Side-chain edits in a minibinder against an Smr domain-containing protein

The target is an Smr domain-containing protein from an uncultured Gammaproteobacteria bacterium.

Target sequence: MRYTKSGISGKMMNKMKRGHIDNVSELDLHGYTIKQTCEALSEFIYREQFEQFVRIIHGKGYRSDNKMSVLKTQVVNFLQQHPQVLAFHSCPPKDGGTGAIFALLKQ

Starting binder sequence: MTKEELIEIVKNGTVEEVKKALEEYGKENPDAQTAVNFAAYFIAAIAEDLEYAKKMAVEALEMQ

Folding the sequences together gives this model.
Amino acid sequence: MRYTKSGISGKMMNKMKRGHIDNVSELDLHGYTIKQTCEALSEFIYREQFEQFVRIIHGKGYRSDNKMSVLKTQVVNFLQQHPQVLAFHSCPPKDGGTGAIFALLKQ
Amino acid sequence: MTKEELIEIVKNGTVEEVKKALEEYGKENPDAQTAVNFAAYFIAAIAEDLEYAKKMAVEALEMQ
Repeated sequence: MRYTKSGISGKMMNKMKRGHIDNVSELDLHGYTIKQTCEALSEFIYREQFEQFVRIIHGKGYRSDNKMSVLKTQVVNFLQQHPQVLAFHSCPPKDGGTGAIFALLKQ
Repeated sequence: MTKEELIEIVKNGTVEEVKKALEEYGKENPDAQTAVNFAAYFIAAIAEDLEYAKKMAVEALEMQ
């Protein structure tokens, strides 16, 4: 899964795709309700607003990588609508794979 | 109320005034409920920095 606003370089997207990101803060949302997820994401992005990247863990659900869980869908929708989120990409296997997302934050 | 009137209340109002205005606007404008909900999440989740919360709420409403 990937998303980008205009003006984000392919190099930046590739960093997220390959996990070439060190010392990233993460938020684990598995088991959260929709309301808990939106509030937690709002607070997390506020707290980490000066970081270039963050990782959001939402879990893989019951199915293969080609089927989005309800939680993943809500996280994706939230990140697309957040004013400070410029891009995101599913993590590579070493960083949680399809159960986690790297997001690029507006500085 | 209009979207512009809502945004002015969000910028200048107390938390109570902002919550009330968001609720009223959402009732009058069902199509805007997604943006209203995101604005409310920012106001509710970030009590420690109301200036930031209001900025995010305004930007979410403007993306509508």

All structures and outcomes described here are computed predictions, untested by experiment.

The first step, A44->D in the binder's third helix, is predicted to weaken binding greatly. A44 has no lasting contact with the target, and the aspartate variant cannot be placed on it with confidence. Repulsion from the target's nearby E39 may contribute, at least with the surrounding binder residues as they stand. The starting design remains the parent sequence.

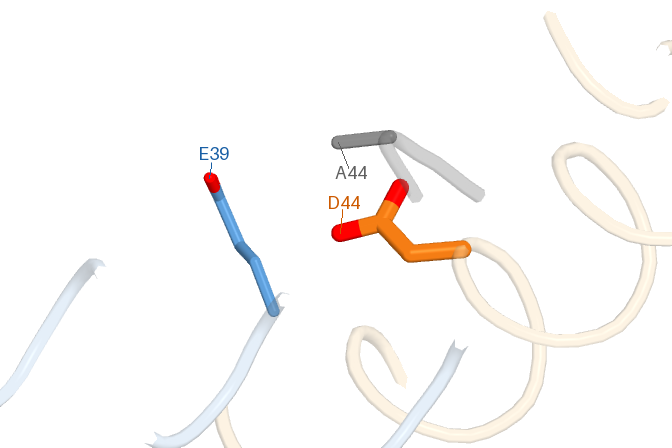
A44->D near target E39, with the old side chain in gray, the new one in orange and the target's residues in blue. Here and below, any dashes link polar atoms that lie close in one sampled model; some don't hold up in repeat predictions, and the text doesn't count them.

Together, F42->I, A45->W and D49->M are also predicted to weaken binding sharply, and are dropped. In the parent sequence, F42 rests against target S42, H82 and P83, A45 against target E39, and the loop residue D49 hydrogen-bonds to target Y46. No reliable complex emerges for the variant. Tryptophan may be too large for an alanine's space, and methionine cannot replace aspartate's hydrogen bond, but the effects cannot be separated.

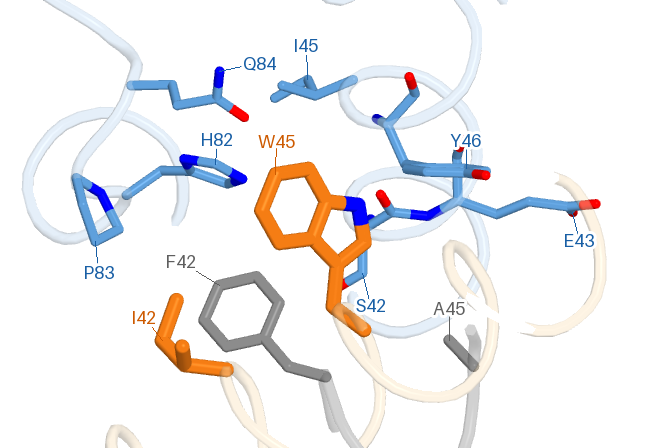
A45->W and F42->I with target S42, E43, Y46, H82 and P83.

The next step pairs F42->A with I46->N in the third helix and is predicted to strengthen binding. Both new residues make only light contact: A42 grazes target S42, and N46 brushes target S42, E43 and Y46, where isoleucine lay against Y46. Binder F38 now reaches target H82 and P83, previously covered by F42, and binder T34 meets target Q81, while binder E48, Y52 and M63 lose contact with target Y46, Q49 and Q81, respectively. Less bulk may let the helix settle differently, though neither edit can be credited alone. This variant becomes the parent sequence.

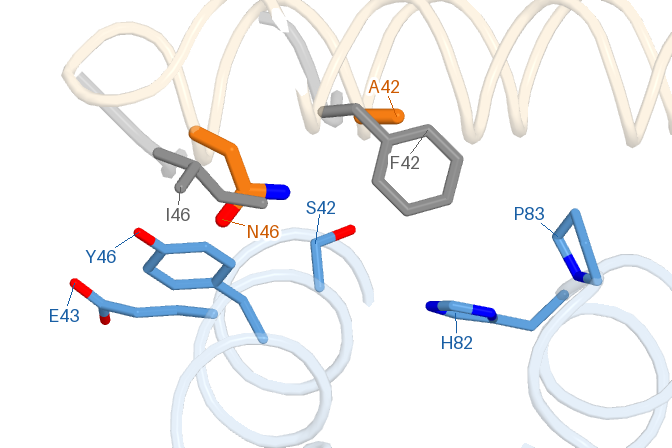
F42->A and I46->N with target S42, E43, Y46, H82 and P83.

A large loss of binding is predicted for Y52->E, in the fourth helix. The binder's tyrosine lies against target Y46 and Q84 and hydrogen-bonds to Q84, whereas the glutamate variant has no dependable placement. Glutamate can accept hydrogen bonds, but it probably cannot substitute for the broad ring surface. Y52 is retained.

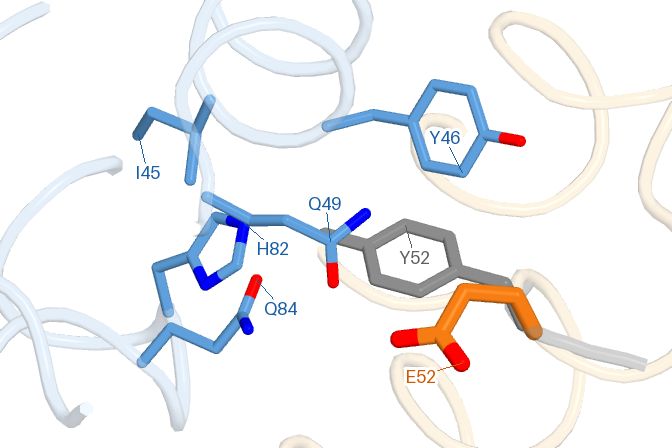
Y52->E with target Y46, Q49 and Q84.

Combining Y41->N with D49->F is predicted to weaken binding severely. Binder Y41 spans target K35, C38 and E39, and D49 still hydrogen-bonds to target Y46. The variant's binding geometry is unresolved, but asparagine would cover less of the target helix and phenylalanine could not make the bond. Either may explain the result, and neither edit is kept.

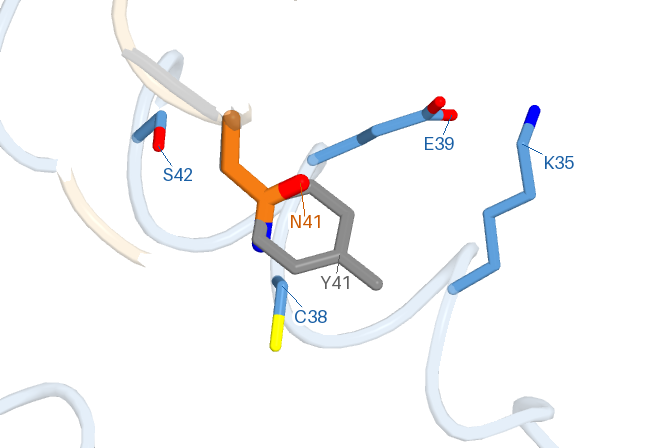
Y41->N with target K35, C38, E39 and S42.

The step A45->G, in the third helix, is predicted to strengthen binding. Alanine sits against target E39, while glycine only skims target E39, S42 and E43. Around it, binder A44 picks up contact with E39, binder Y41 loses it, and binder N46 gains a hydrogen bond to target S42. Glycine usually costs a helix some stability, so the gain suggests that removing even a methyl group allows a closer fit here. G45 joins the parent sequence.

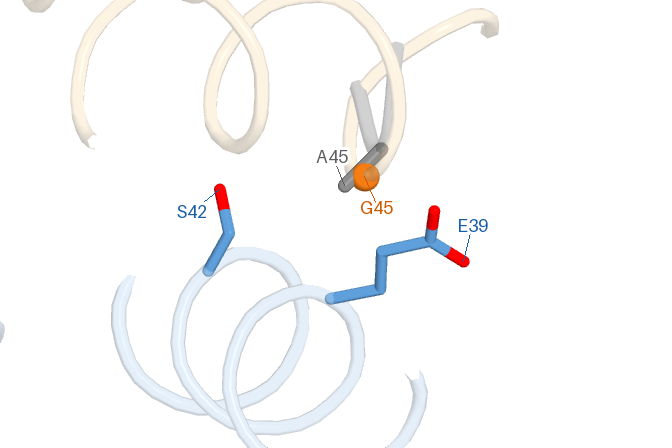
A45->G with target E39 and S42.

Three edits in the third helix, N37->T, A39->I and A44->D, are jointly predicted to strengthen binding, and all are carried forward. Binder position 37 has no stable target contact before or after, and I39 just reaches target Q81, which alanine did not. D44 keeps alanine's contact with target E39, although it brings two negative charges together. Binder A35 gains a backbone hydrogen bond to Q81, binder T34 loses contact with Q81, and binder F38 moves from target Q81 and H82 toward I34 and C38.

The aspartate that was so costly in the first step is thus tolerated in this setting. The changed neighbors may accommodate it, or the accompanying edits may outweigh a penalty. The result does not show that D44 itself helps.

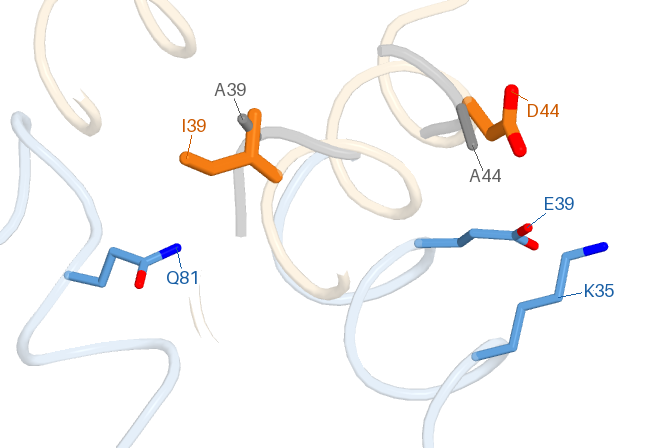
A44->D and A39->I with target K35, E39 and Q81.

With F38->L and D44->P, binding is predicted to weaken greatly, so the parent sequence stands. Binder F38 nestles among target I34, C38, N77 and F78, and D44 lies against target E39. The variant yields no trustworthy complex. Leucine may fill this largely nonpolar patch less well than a ring, and proline, which lacks a backbone NH, could distort the third helix.

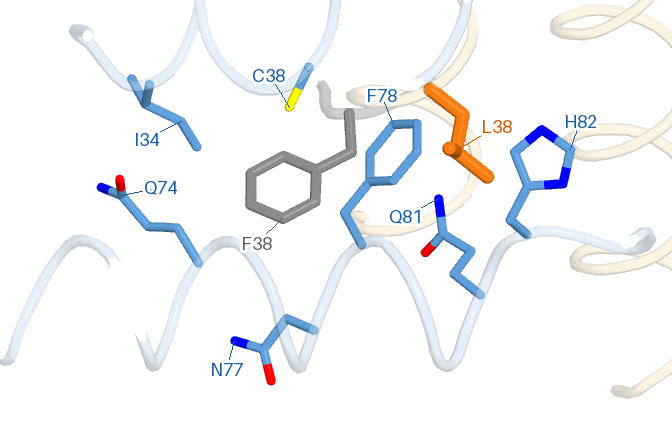
F38->L with target I34, C38, N77 and F78.

The combination of A42->K, D49->E and M56->K is likewise predicted to weaken binding sharply and is discarded. Binder A42 by now touches target F78 and has a backbone hydrogen bond with target S42, D49 bonds to target Y46, and M56 in the fourth helix covers target H82, P83 and Q84. With no reliable placement of the variant, the cause is open. The lysines could bury charge at close contacts, and the longer glutamate could misalign the bond to Y46.

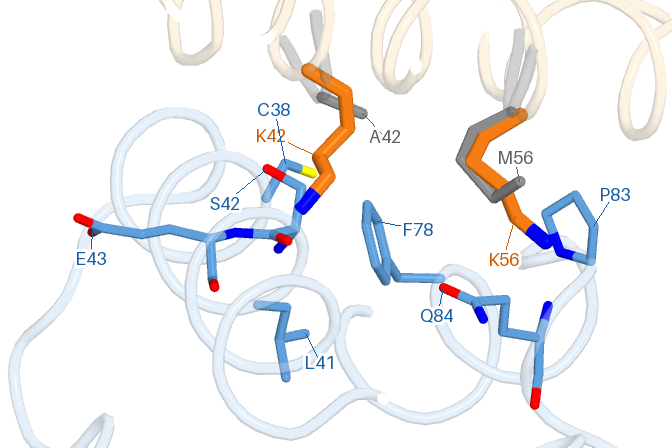
M56->K and A42->K with target S42, F78, P83 and Q84.

Making I39->K, D44->T and Q64->R in one step gives a steep fall in predicted binding. Binder I39 and the terminal Q64 only graze target Q81, D44 sits against target E39, and the variant cannot be confidently positioned. These contacts do little to explain the loss, particularly as threonine removes a clash of like charges. None of the edits is adopted.

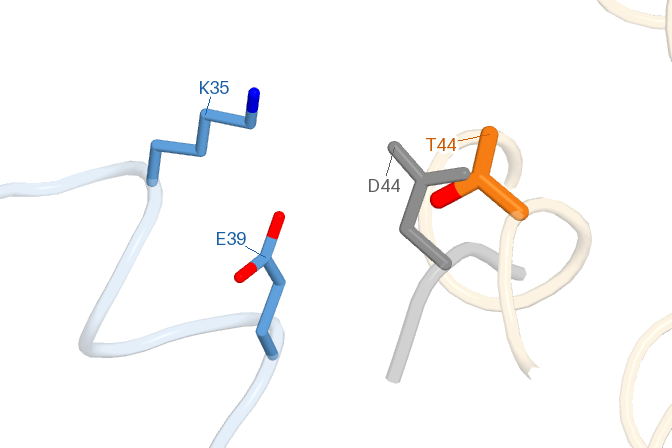
D44->T with target K35 and E39.

Y41->H, G45->P and Y52->W together are predicted to weaken binding substantially, leaving the parent sequence unchanged. Binder Y41 now lies across target I34, K35 and C38, G45 skims target E39, S42 and E43, and Y52 contacts target Y46 and Q84. The variant's arrangement is uncertain. Histidine offers a smaller ring, proline may bend the helix where it approaches the target, and tryptophan lacks tyrosine's hydroxyl, so any of them could be responsible.

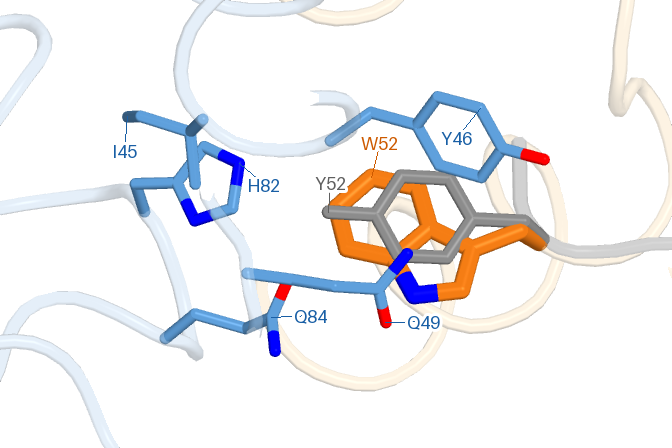
Y52->W with target Y46, Q49 and Q84.

The pair A35->H and D44->N, both in the third helix, is predicted to leave binding about the same. H35 preserves the backbone hydrogen bond to target Q81 and also leans against that residue. N44 stays beside target E39 and replaces the like-charge approach with a hydrogen bond. Binder F38 regains contact with Q81, while binder Y41 loses target I34. The apparently better pairing with E39 brings no net gain, which suggests that the repulsion is mild here or that other changes offset its relief. The parent sequence keeps A35 and D44.

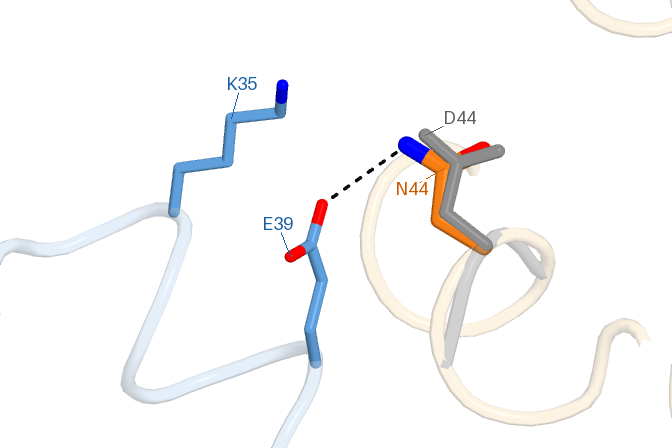
D44->N with target K35 and E39.

On its own, Y41->D is predicted to weaken binding greatly and is rejected. The binder's contacts through Y41 with target I34, K35 and C38 give way to no dependable complex. Aspartate might seem a good partner for K35, but the result suggests that this site needs a large ring over its nonpolar surface. The earlier variants containing N41 or H41 agree with that reading.

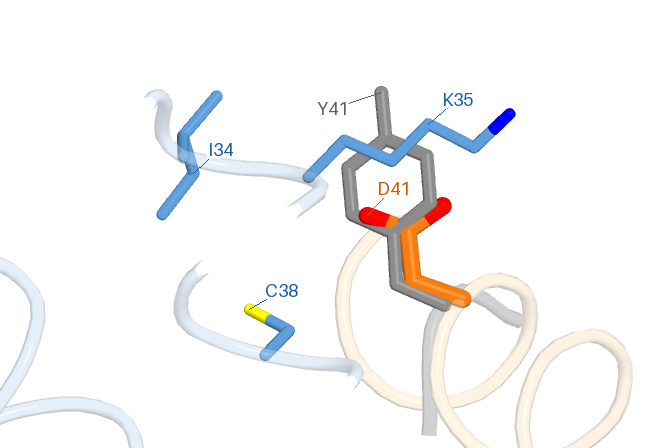
Y41->D with target I34, K35 and C38.

Predicted binding drops sharply with A42->L, Y52->K and M63->K, and the edits are set aside. In the parent sequence, A42 fits against target S42 and F78, Y52 against target Y46 and Q84, and M63 in the fourth helix against target Q81 and P83. The variant has no clear binding geometry. Leucine may crowd the closely fitted third helix, while the lysines put charge in place of aromatic and nonpolar surface.

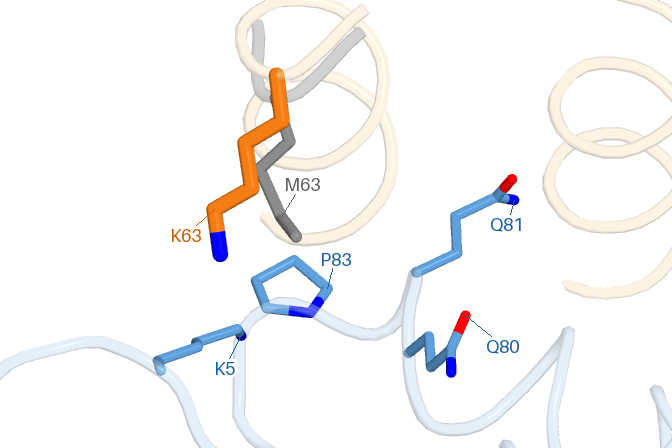
M63->K with target K5, Q80, Q81 and P83.

The step combining A35->R, Y41->H and A60->G is predicted to weaken binding markedly and is not kept. Binder A35 has its backbone bond to target Q81, Y41 covers target I34, K35 and C38, and A60 touches target P83. The variant's own contacts cannot be assigned reliably. Losing the tyrosine is a plausible cause, given the result for Y41->D, though the long arginine or a glycine in the fourth helix may contribute.

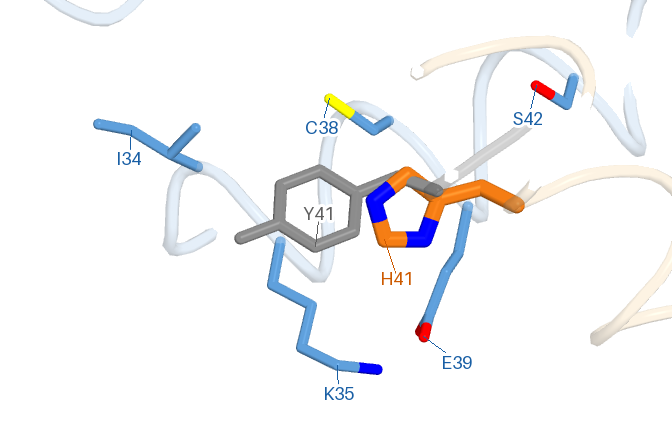
Y41->H with target I34, K35 and C38.

For I39->T, A60->G and Q64->T, the prediction is again much weaker binding, and the parent sequence is retained. Binder I39 and Q64 are at the margin of target Q81, A60 rests on target P83, and no secure placement is found for the variant. Glycine removes the methyl group facing P83 and may loosen the helix, but its effect is not isolated from those of the threonines.

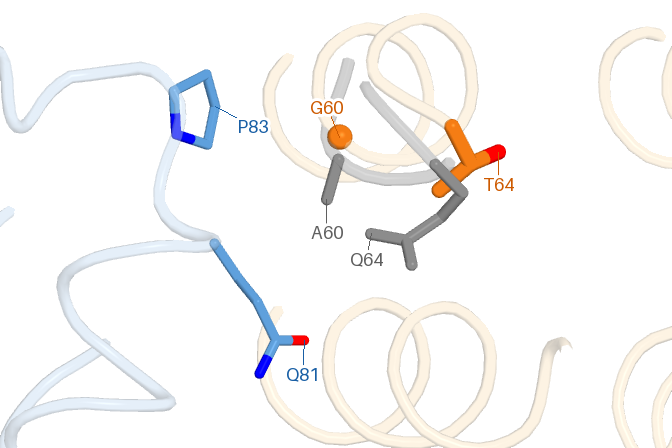
A60->G and Q64->T with target Q81 and P83.

The single edit I39->Q is predicted to weaken binding greatly, so I39 stays. The binder's isoleucine makes only glancing contact with target Q81, which is too little to explain why the glutamine variant has no reliable complex. Alanine served here in earlier parent sequences, whereas every variant with lysine, threonine or glutamine fares poorly. A nonpolar side chain may therefore matter for the binder's own packing.

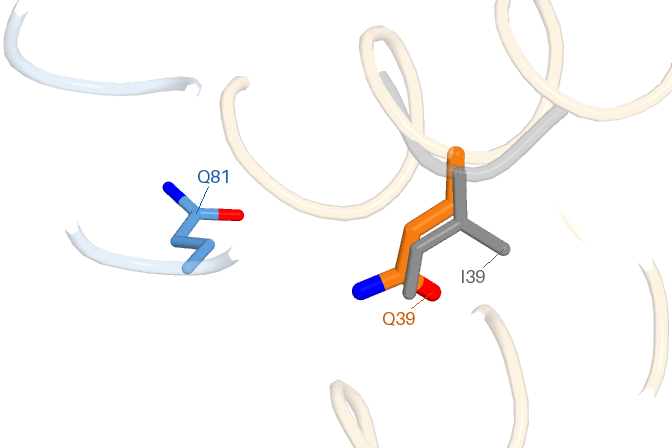
I39->Q with target Q81.

The best design overall carries N37->T, A39->I, F42->A, A44->D, A45->G and I46->N. It is predicted to bind far more strongly than the starting design, and its interface is modelled with confidence.

Final binder sequence: MTKEELIEIVKNGTVEEVKKALEEYGKENPDAQTAVTFIAYAIDGNAEDLEYAKKMAVEALEMQ

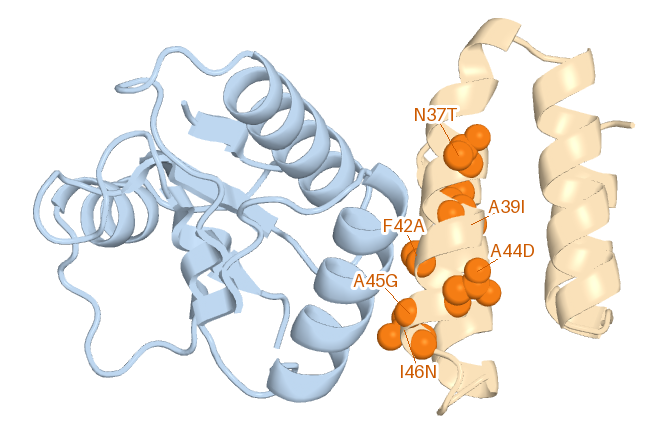
The whole final complex, with the target in pale blue, the binder in pale orange and the side chains that differ from the start as orange spheres.

Against this target, the predictions favor aromatic side chains at both ends of a closely fitted helix face. Binder F38 and Y41 cover the patch formed by target I34, K35, C38, N77 and F78, while binder Y52 meets target Y46 and Q84. Single edits support the importance of both tyrosines, whereas F38 is changed only in combination. Between these anchors, the favored binder residues are small, with A42 and G45 near target S42, and N46 hydrogen-bonding to its backbone.

The favored design also keeps binder D49 bonded to target Y46, the backbone of binder A35 bonded to target Q81, and binder M56, E59, A60 and M63 around target P83, although none of these is tested alone. Binder position 39 appears to need a nonpolar residue, and the tolerance of aspartate at binder position 44 depends on the rest of the sequence. The predictions argue against acidic replacements for the tyrosines and, less directly, against renewed bulk at binder positions 42 and 45, prolines in the third helix, and lysines in place of the methionines facing target P83.